A tail assembly chaperone from Microbacteriaceae poses a familiar chemical problem: its largely helical surface mixes nonpolar side chains with acidic and basic ones. A binder must cover nonpolar surface without stranding a charge or an unpaired polar group. Every structure and outcome here is a model prediction, and experiments might show something different.

Target sequence: MSETPTAVQALQIKAKSRPALVVEYDGTEYTLPGRVPPEIMTIQAQNKKPKNPAKDVQEQWQRDLGVATMDKFLELVVPEDLRAAVDLEDLETVFEHWAEHVGLGESKDSKN

Starting binder, a 112-residue nanobody: EVQLVESGGGLVQAGGSLRLSCVASGIDDVLVLMAWYRQPPGNERDWVATIFGFFTARADSVKGRFTVSRDNAKNTLYLQMNSLEPEDTATYYCWDRARKIWGQGTLVTVSS

Backbone model:
């Protein structure tokens, strides 16, 4: 497993710290973080819903939000070389395994 | 004040289907990172599914049977539950991870 020193060293002690997730894709191993990047929590604030939108504006905003969410997942979670290799259908599979591994929807990180 | 309200629970025979809704009120923002949890009688809350943008992840026990979706225009999260089993009996909660807010829950009872 190839890691940058700063990413691995910082995460070992936390109560919800999990090991990095190793994904084998088409014969190559890739490492995804064992934690939820905090920047994922700011997507809502950066993509606010328009007030009283016309139908076209609402539909465009929904598309923009989908793209922003995908871009953040790719930027923060998916290594650049995996991003270049993976297709969209397989990216959804990668997300599902990663989300389960880090407990993306779990409440422990959001206690109170 | 932001509130999440679940609905759609009830009594259903094994093999049946239910669709749960979670409506957010008091929110101008989107429901970007949301989850469904369930709490069987006398037990802890268990993670069921997460939705992040258009990505979804589900617990192994519900894969193939439950589907998460949402309507951002209505600030509503859905859980479609098919092929229900008695083990699915629980109070179902929605969870907004970004705001750290739980809904009040909706009871699902699956009879054999």
């Amino acid at each position: 497993m190839s890691e940058t020193p700063t990413a691995v060293q910082a995460l070992q002690i936390k109560a919800k710290s999990r090991p990095a997730l190793v994904v084998e894709y088409d014969g190559t191993e890739y490492t995804l973080p064992g934690r939820v990047p905090p920047e994922i929590m700011t997507i809502q604030a950066q993509n606010k819903k328009p007030k009283n939108p016309a139908k076209d504006v609402q539909e465009q905003w929904q598309r923009d939000l989908g793209v922003a969410t995908m871009d953040k997942f790719l930027e923060l979670v998916v290594p650049e070389d995996l991003r270049a290799a993976v297709d969209l259908e397989d990216l959804e599979t990668v997300f599902e395994h990663w989300a389960e591994h880090v407990g993306l929807g779990e409440s422990k990180d959001s206690k109170n | 004040e932001v509130q999440l309200v679940e609905s759609g629970g009830g009594l259903v025979q094994a093999g049946g289907s239910l669709r749960l809704s979670c409506v957010a009120s008091g929110i101008d923002d989107v429901l970007v990172l949301m989850a469904w949890y369930r709490q069987p009688p006398g037990n802890e809350r268990d993670w069921v599914a997460t939705i992040f943008g258009f990505f979804t992840a589900r617990a192994d026990s519900v894969k193939g049977r439950f589907t998460v979706s949402r309507d951002n225009a209505k600030n509503t999260l859905y859980l479609q539950m098919n092929s229900l089993e008695p083990e699915d009996t629980a109070t179902y909660y929605c969870w907004d991870r970004a705001r750290k807010i739980w809904g009040q829950g909706t009871l699902v009872t699956v009879s054999s």

Residues are numbered sequentially along each chain, not by an antibody scheme. The starting design, which the model cannot place reliably on the target, serves as the current lead until a variant surpasses it.

## Round 1: positions 58 and 96

The mutations are R to Y at position 58 in CDR2 and D to E at position 96 in CDR3. In a word, the predicted result is worse. One removes a positive charge and the other lengthens an acid, but neither version has a dependable placement, so contacts cannot explain the decline.

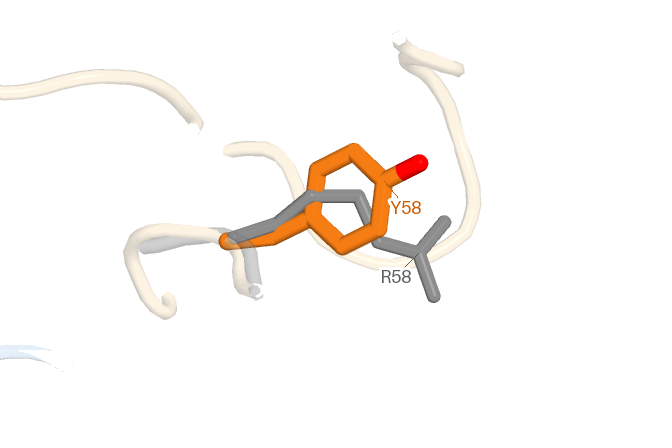
R to Y at position 58, with the old binder overlaid on the new pose and no target residue near enough to draw; close-ups show old side chains gray, new ones orange and target residues blue. Each close-up shows one of several predicted models, with close polar atoms joined by dashes; only those that persist from model to model count as bonds in the text.

## Round 2: positions 52 and 56

Under F to I at position 52 and T to Y at position 56, both in CDR2, predicted binding is worse. The loop loses an aromatic ring at one site and gains one at another, and its position on the target remains uncertain.

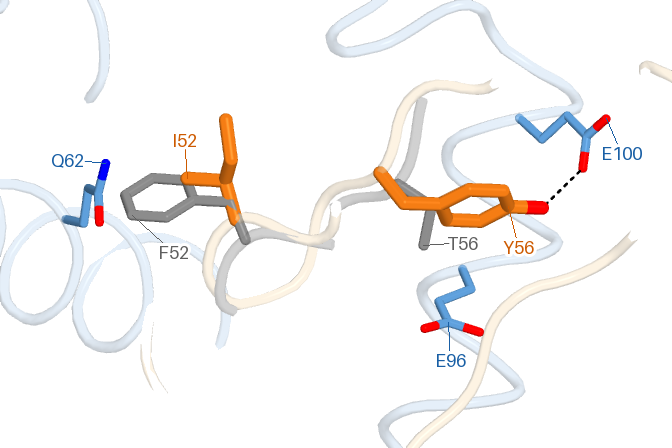
F to I at 52 and T to Y at 56 with target Q62, E96 and E100, the old binder overlaid on the new pose.

## Round 3: positions 33 and 53

Applied to the current lead, L to K at position 33 in CDR1 and G to S at position 53 in CDR2 are predicted to disfavor binding. They add a charge and restrict a flexible backbone, but no settled complex emerges to show whether either matters.

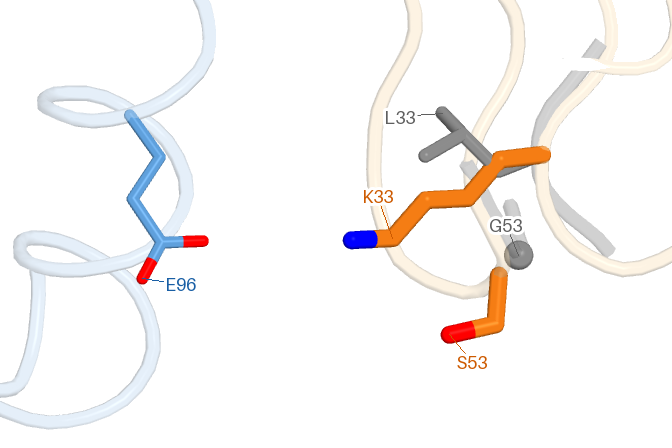
L to K at 33 and G to S at 53 with target E96, the old binder overlaid on the new pose.

## Round 4: position 28

Once D to A at position 28 is introduced, the modelled interaction weakens. Removing this CDR1 carboxylate is unfavorable on its own, although no partner for it can be identified at this stage.

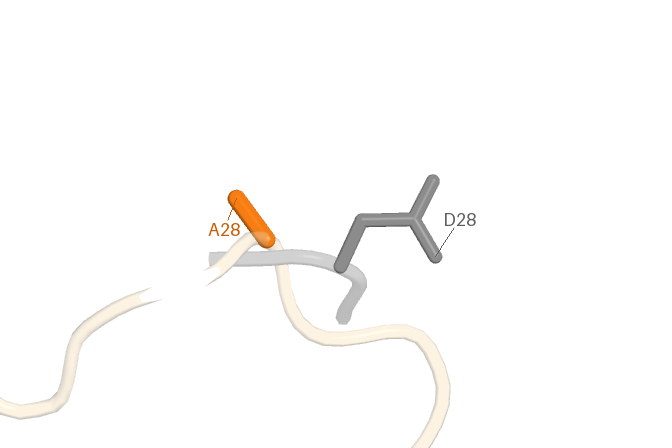
D to A at 28, the old binder overlaid on the new pose, with no target residue in range.

## Round 5: positions 32 and 95

The computed consequence of V to E at position 32 in CDR1 and W to T at position 95 in CDR3 is weakened binding. Both trade nonpolar surface for polar groups, and the binder still has no reliable placement. The starting design remains the current lead.

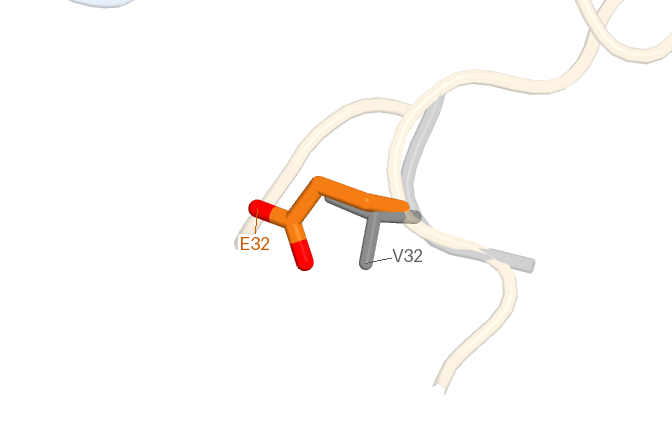
V to E at 32, the old binder overlaid on the new pose, with no target residue nearby.

## Round 6: positions 52 and 55

For F to L at position 52 and F to M at position 55, both in CDR2, the prediction is far better. A well-defined complex appears. Binder L52 rests against target T69, F73 and F95, while binder M55 meets target M70, F73 and F95.

Flexible aliphatic chains plausibly fit around the target's aromatic rings more easily than two rigid phenylalanines do. The mutations arrive together, so they share the credit, and both are carried forward in the current lead.

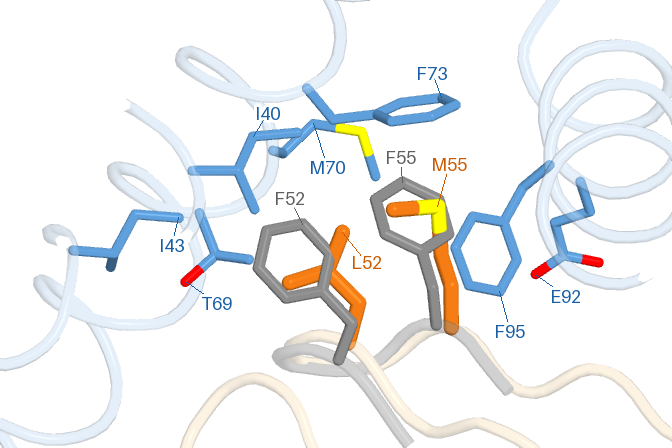
F to L at 52 and F to M at 55 among target residues including T69, M70, F73 and F95.

## Round 7: position 30

Under V to M at position 30 in CDR1, predicted binding is far worse. Like valine, methionine touches target W61 and L65 and makes a backbone hydrogen bond to target Q44, so local contacts do not explain the loss.

Elsewhere, binder V32 leaves target I43, binder W47 leaves target A99, and binder Y37 moves its hydrogen bond from the backbone of target G103 to that of L104. The longer side chain may shift the whole nanobody.

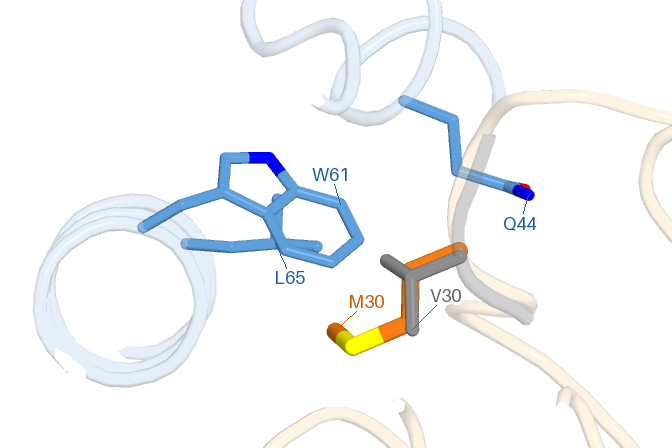
V to M at 30 beside target Q44, W61 and L65.

## Round 8: positions 56 and 99

Applied to the current lead, T to I at position 56 in CDR2 and R to K at position 99 in CDR3 disfavor binding in the model. Residue 56 only grazes target F95 and E96 in either form. Binder K99 gains a hydrogen bond to target Q44, which arginine merely brushed. The contacts leave the decline unexplained, but an added hydrogen bond evidently guarantees nothing.

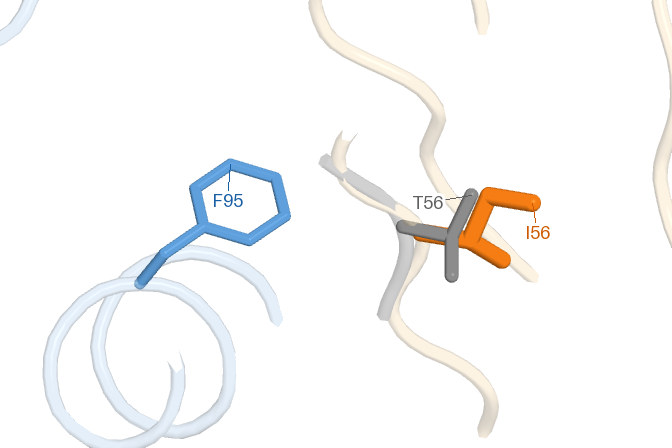
T to I at 56 near target F95.

## Round 9: positions 33 and 98

Once L to F at position 33 in CDR1 and A to G at position 98 in CDR3 are introduced, the predicted interaction persists essentially unaltered. Binder F33 keeps leucine's contact with target V36 and also reaches I40, M41 and W98. Binder G98, lacking alanine's methyl group, loosens its contact with target M41. Gain and loss may cancel, and neither mutation is kept.

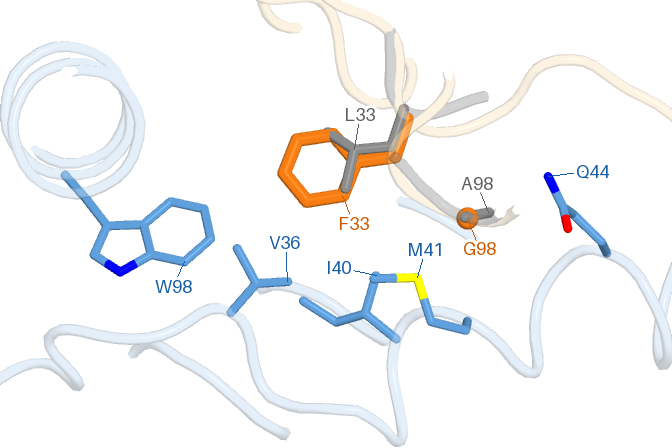
L to F at 33 and A to G at 98 with target V36, I40, M41, Q44 and W98.

## Round 10: positions 57 and 97

The predicted consequence of A to P at position 57 in CDR2 and R to T at position 97 in CDR3 is weakened binding. Residue 57 moves from target F95 and E96 to E96 and A99, and binder M55 loses target F73. Binder T97 touches target V36 but gives up arginine's salt bridge to target E106. Proline may distort CDR2, though the two effects cannot be separated.

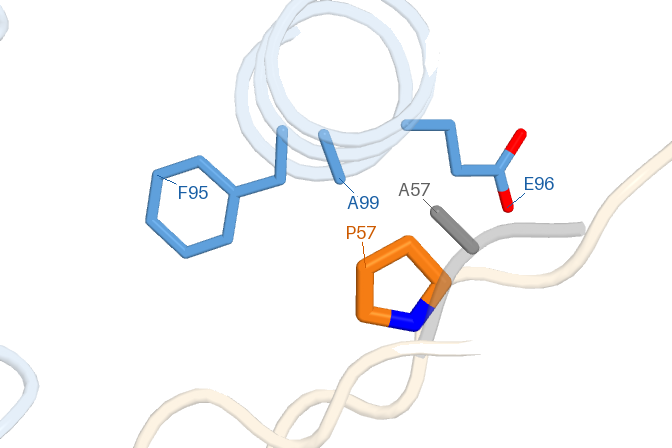
A to P at 57 beside target F95, E96 and A99.

## Round 11: positions 29 and 32

The forecast for D to G at position 29 and V to T at position 32, both in CDR1, is far worse. Binder D29 had touched target Q44, and binder V32 had lain against target I43 and Q44. Now the complex loses definition. Glycine may loosen the loop, or threonine's hydroxyl may sit poorly beside nonpolar I43.

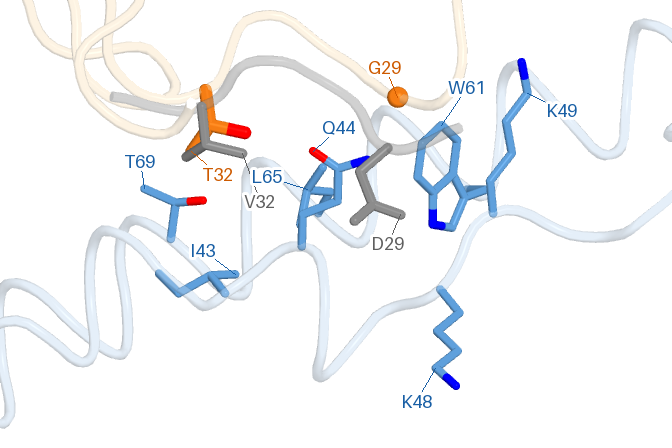
D to G at 29 and V to T at 32 with target residues including I43, Q44, K48 and K49.

## Round 12: positions 31 and 96

Under L to V at position 31 in CDR1 and D to N at position 96 in CDR3, computed binding is far worse. Both original residues only skim target Q44; V31 still does, while N96 has no lasting target contact. More telling, binder V30 loses its hydrogen bond to target Q44 and its contacts with W61 and L65. One or both original residues probably help hold CDR1 in place.

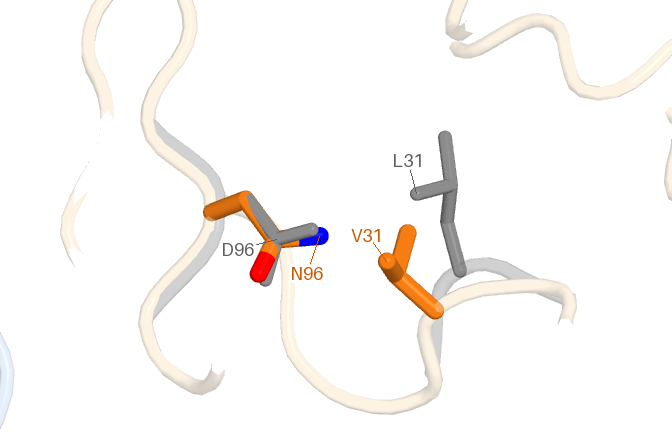
L to V at 31 and D to N at 96, the old binder overlaid on the new pose, with no target residue in range.

## Round 13: position 52

Applied to the current lead, L to V at position 52 is predicted to disfavor binding strongly. Leucine's contacts with target T69, F73 and F95 give way to an uncertain placement. Valine is shorter and branches next to the backbone, so it probably cannot fill the same space. Isoleucine, tried with another mutation in round 2, shares that branching.

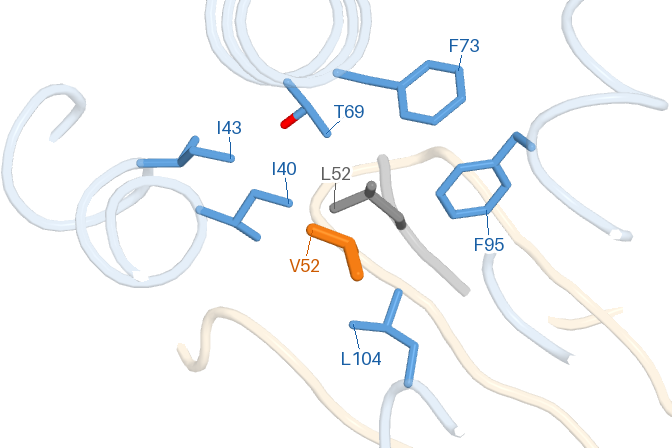
L to V at 52 among target residues including T69, F73 and F95.

## Round 14: positions 29 and 56

Once D to R at position 29 and T to P at position 56 are introduced, the modelled interaction weakens sharply. The binder no longer docks reliably, where D29 had met target Q44 and T56 had grazed target F95 and E96. Arginine could be repelled by target K48 and K49, and proline could bend CDR2.

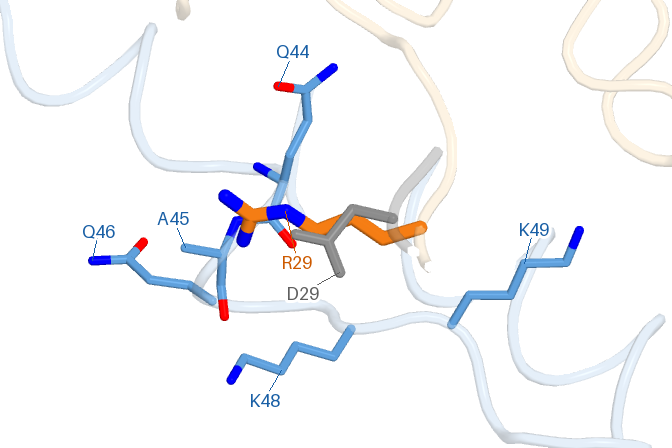
D to R at 29 with target residues including Q44, K48 and K49, the variant overlaid on the earlier pose.

## Round 15: position 32

The predicted consequence of V to I at position 32 is strengthened binding. Isoleucine retains valine's contacts with target I43 and Q44 and extends to L65. Its extra carbon appears to fill a nonpolar gap, a reading consistent with the poorer variants carrying glutamate or threonine here. I32 joins the current lead.

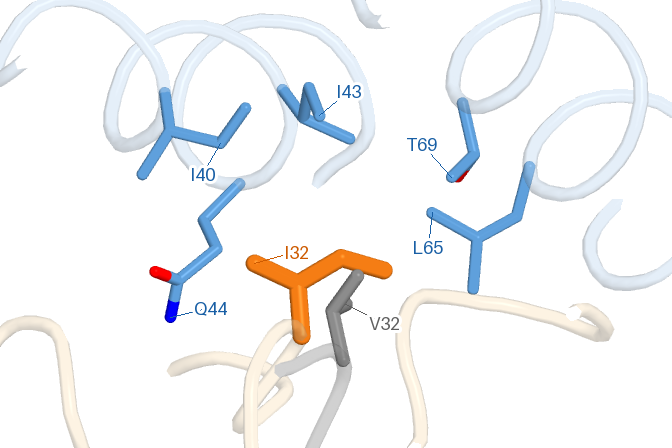
V to I at 32 with target I40, I43, Q44, L65 and T69.

## Round 16: positions 29 and 33

Taken together, D to Q at position 29 and L to I at position 33 are predicted to be far worse. Binder D29 had lightly touched target Q44, N47, K48 and K49, and binder L33 had rested on target V36. The variant has no dependable placement. Lost charge near the lysines or altered branching beside V36 could be responsible.

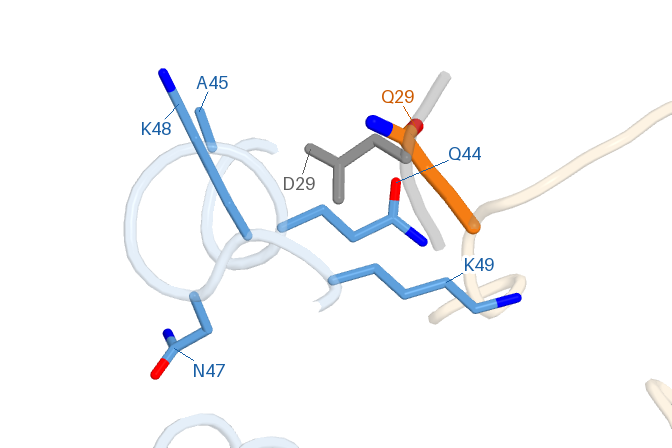
D to Q at 29 with target Q44, A45, N47, K48 and K49.

## Round 17: positions 31 and 97

Under L to I at position 31 and R to V at position 97, predicted binding is better. Residue 31 still only skims target Q44. Binder V97 keeps the contact with target V36 but surrenders arginine's salt bridge to target E106. Binder K100 now supplies that bridge, and binder Y37 also meets E106.

Valine plausibly suits nonpolar V36 while another residue pairs with the acid, although neither mutation is tested alone. Both enter the current lead.

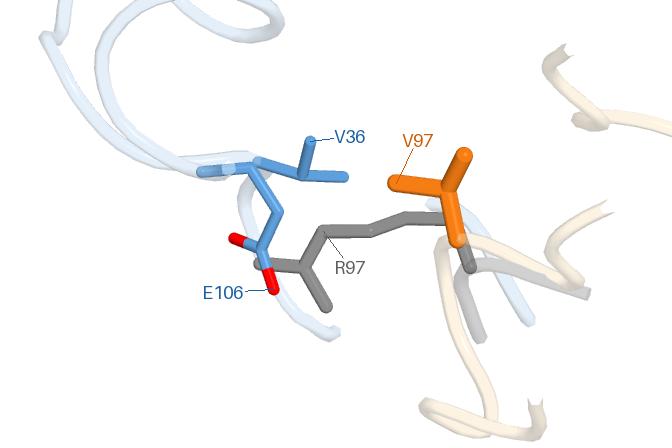
R to V at 97 with target V36 and E106.

## Round 18: position 29

Applied to the current lead, D to V at position 29 strongly disfavors binding in the model. Aspartate now lies against target K48 and K49 and hydrogen-bonds to the K49 backbone, whereas valine makes no persistent contact. Backbone hydrogen bonds from binder N72 to target K49 and from binder W47 to target S107 also disappear.

This mutation isolates position 29. A short acid seems suited to the lysine-rich loop, which also fits the results with glycine, arginine and glutamine.

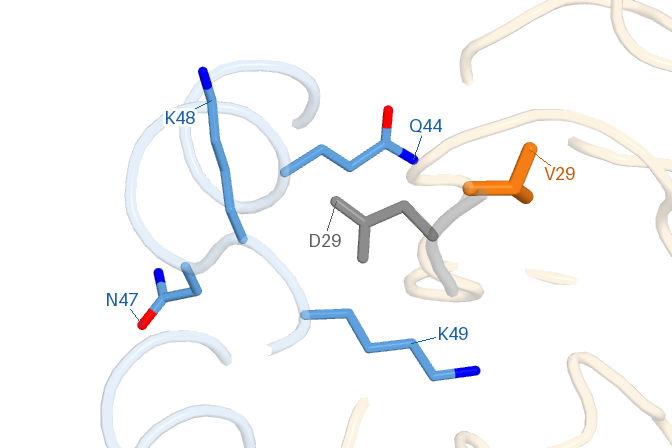
D to V at 29 with target Q44, N47, K48 and K49.

## Round 19: positions 33 and 54

Once L to F at position 33 and F to D at position 54 in CDR2 are introduced, the predicted interaction stays about the same. Binder F33 again reaches beyond target V36 to I40 and W98, but D54 abandons phenylalanine's contact with target G66. Binder D29 loses its hydrogen bond, W47 its contact with target A99, and K100 its salt bridge. The larger ring at 33 may offset these losses, and the current lead stands.

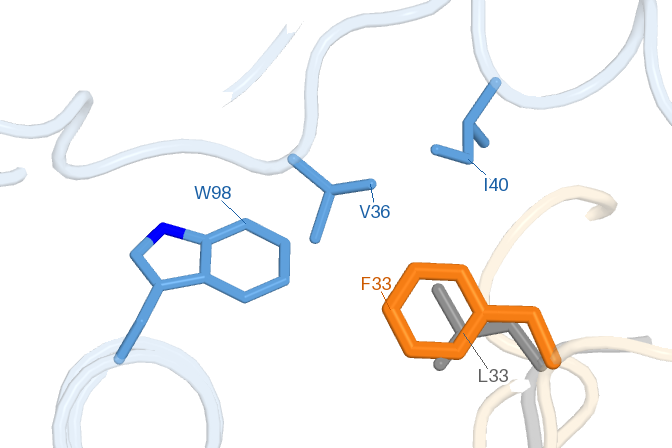
L to F at 33 with target V36, I40 and W98.

## The design and its site

The best design overall is the lead from round 17, carrying I31, I32, L52, M55 and V97. It has a well-defined modelled interface and is predicted to bind far better than the start.

Final sequence: EVQLVESGGGLVQAGGSLRLSCVASGIDDVIILMAWYRQPPGNERDWVATILGFMTARADSVKGRFTVSRDNAKNTLYLQMNSLEPEDTATYYCWDVARKIWGQGTLVTVSS

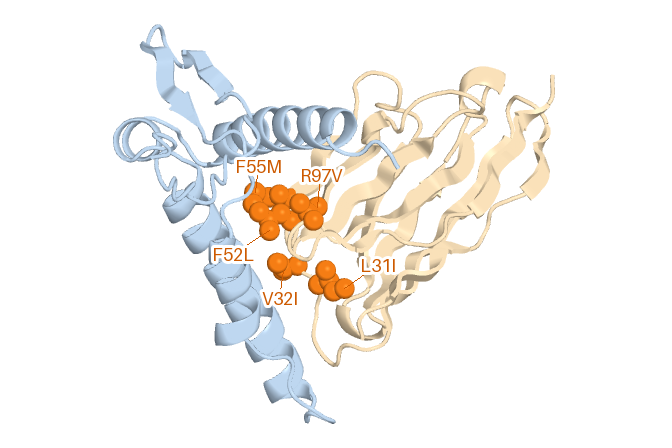
The final complex, with the target pale blue, the binder pale orange and the side chains that differ from the start as orange spheres.

The predictions favor closely fitted aliphatic side chains on the target's helices. Binder L52 and M55 cover the patch around target F73 and F95, while binder V30 and I32 cover target I43, W61 and L65. Binder L33 and V97 meet target V36, and phenylalanine at 33 appears tolerated, though it is never tested alone.

Around this core, the models favor complementary charges: binder D28 paired with target K51, D29 beside target K48 and K49, and K100 paired with target E106. Framework residues Y37, R45 and W47 add hydrogen bonds to target G103 and S107.

The predictions most clearly discourage shortening residue 52, lengthening residue 30 to methionine and replacing the acid at 29. Evidence from paired mutations also cautions against polar residues at 32, proline at 56 or 57, and changes to D96.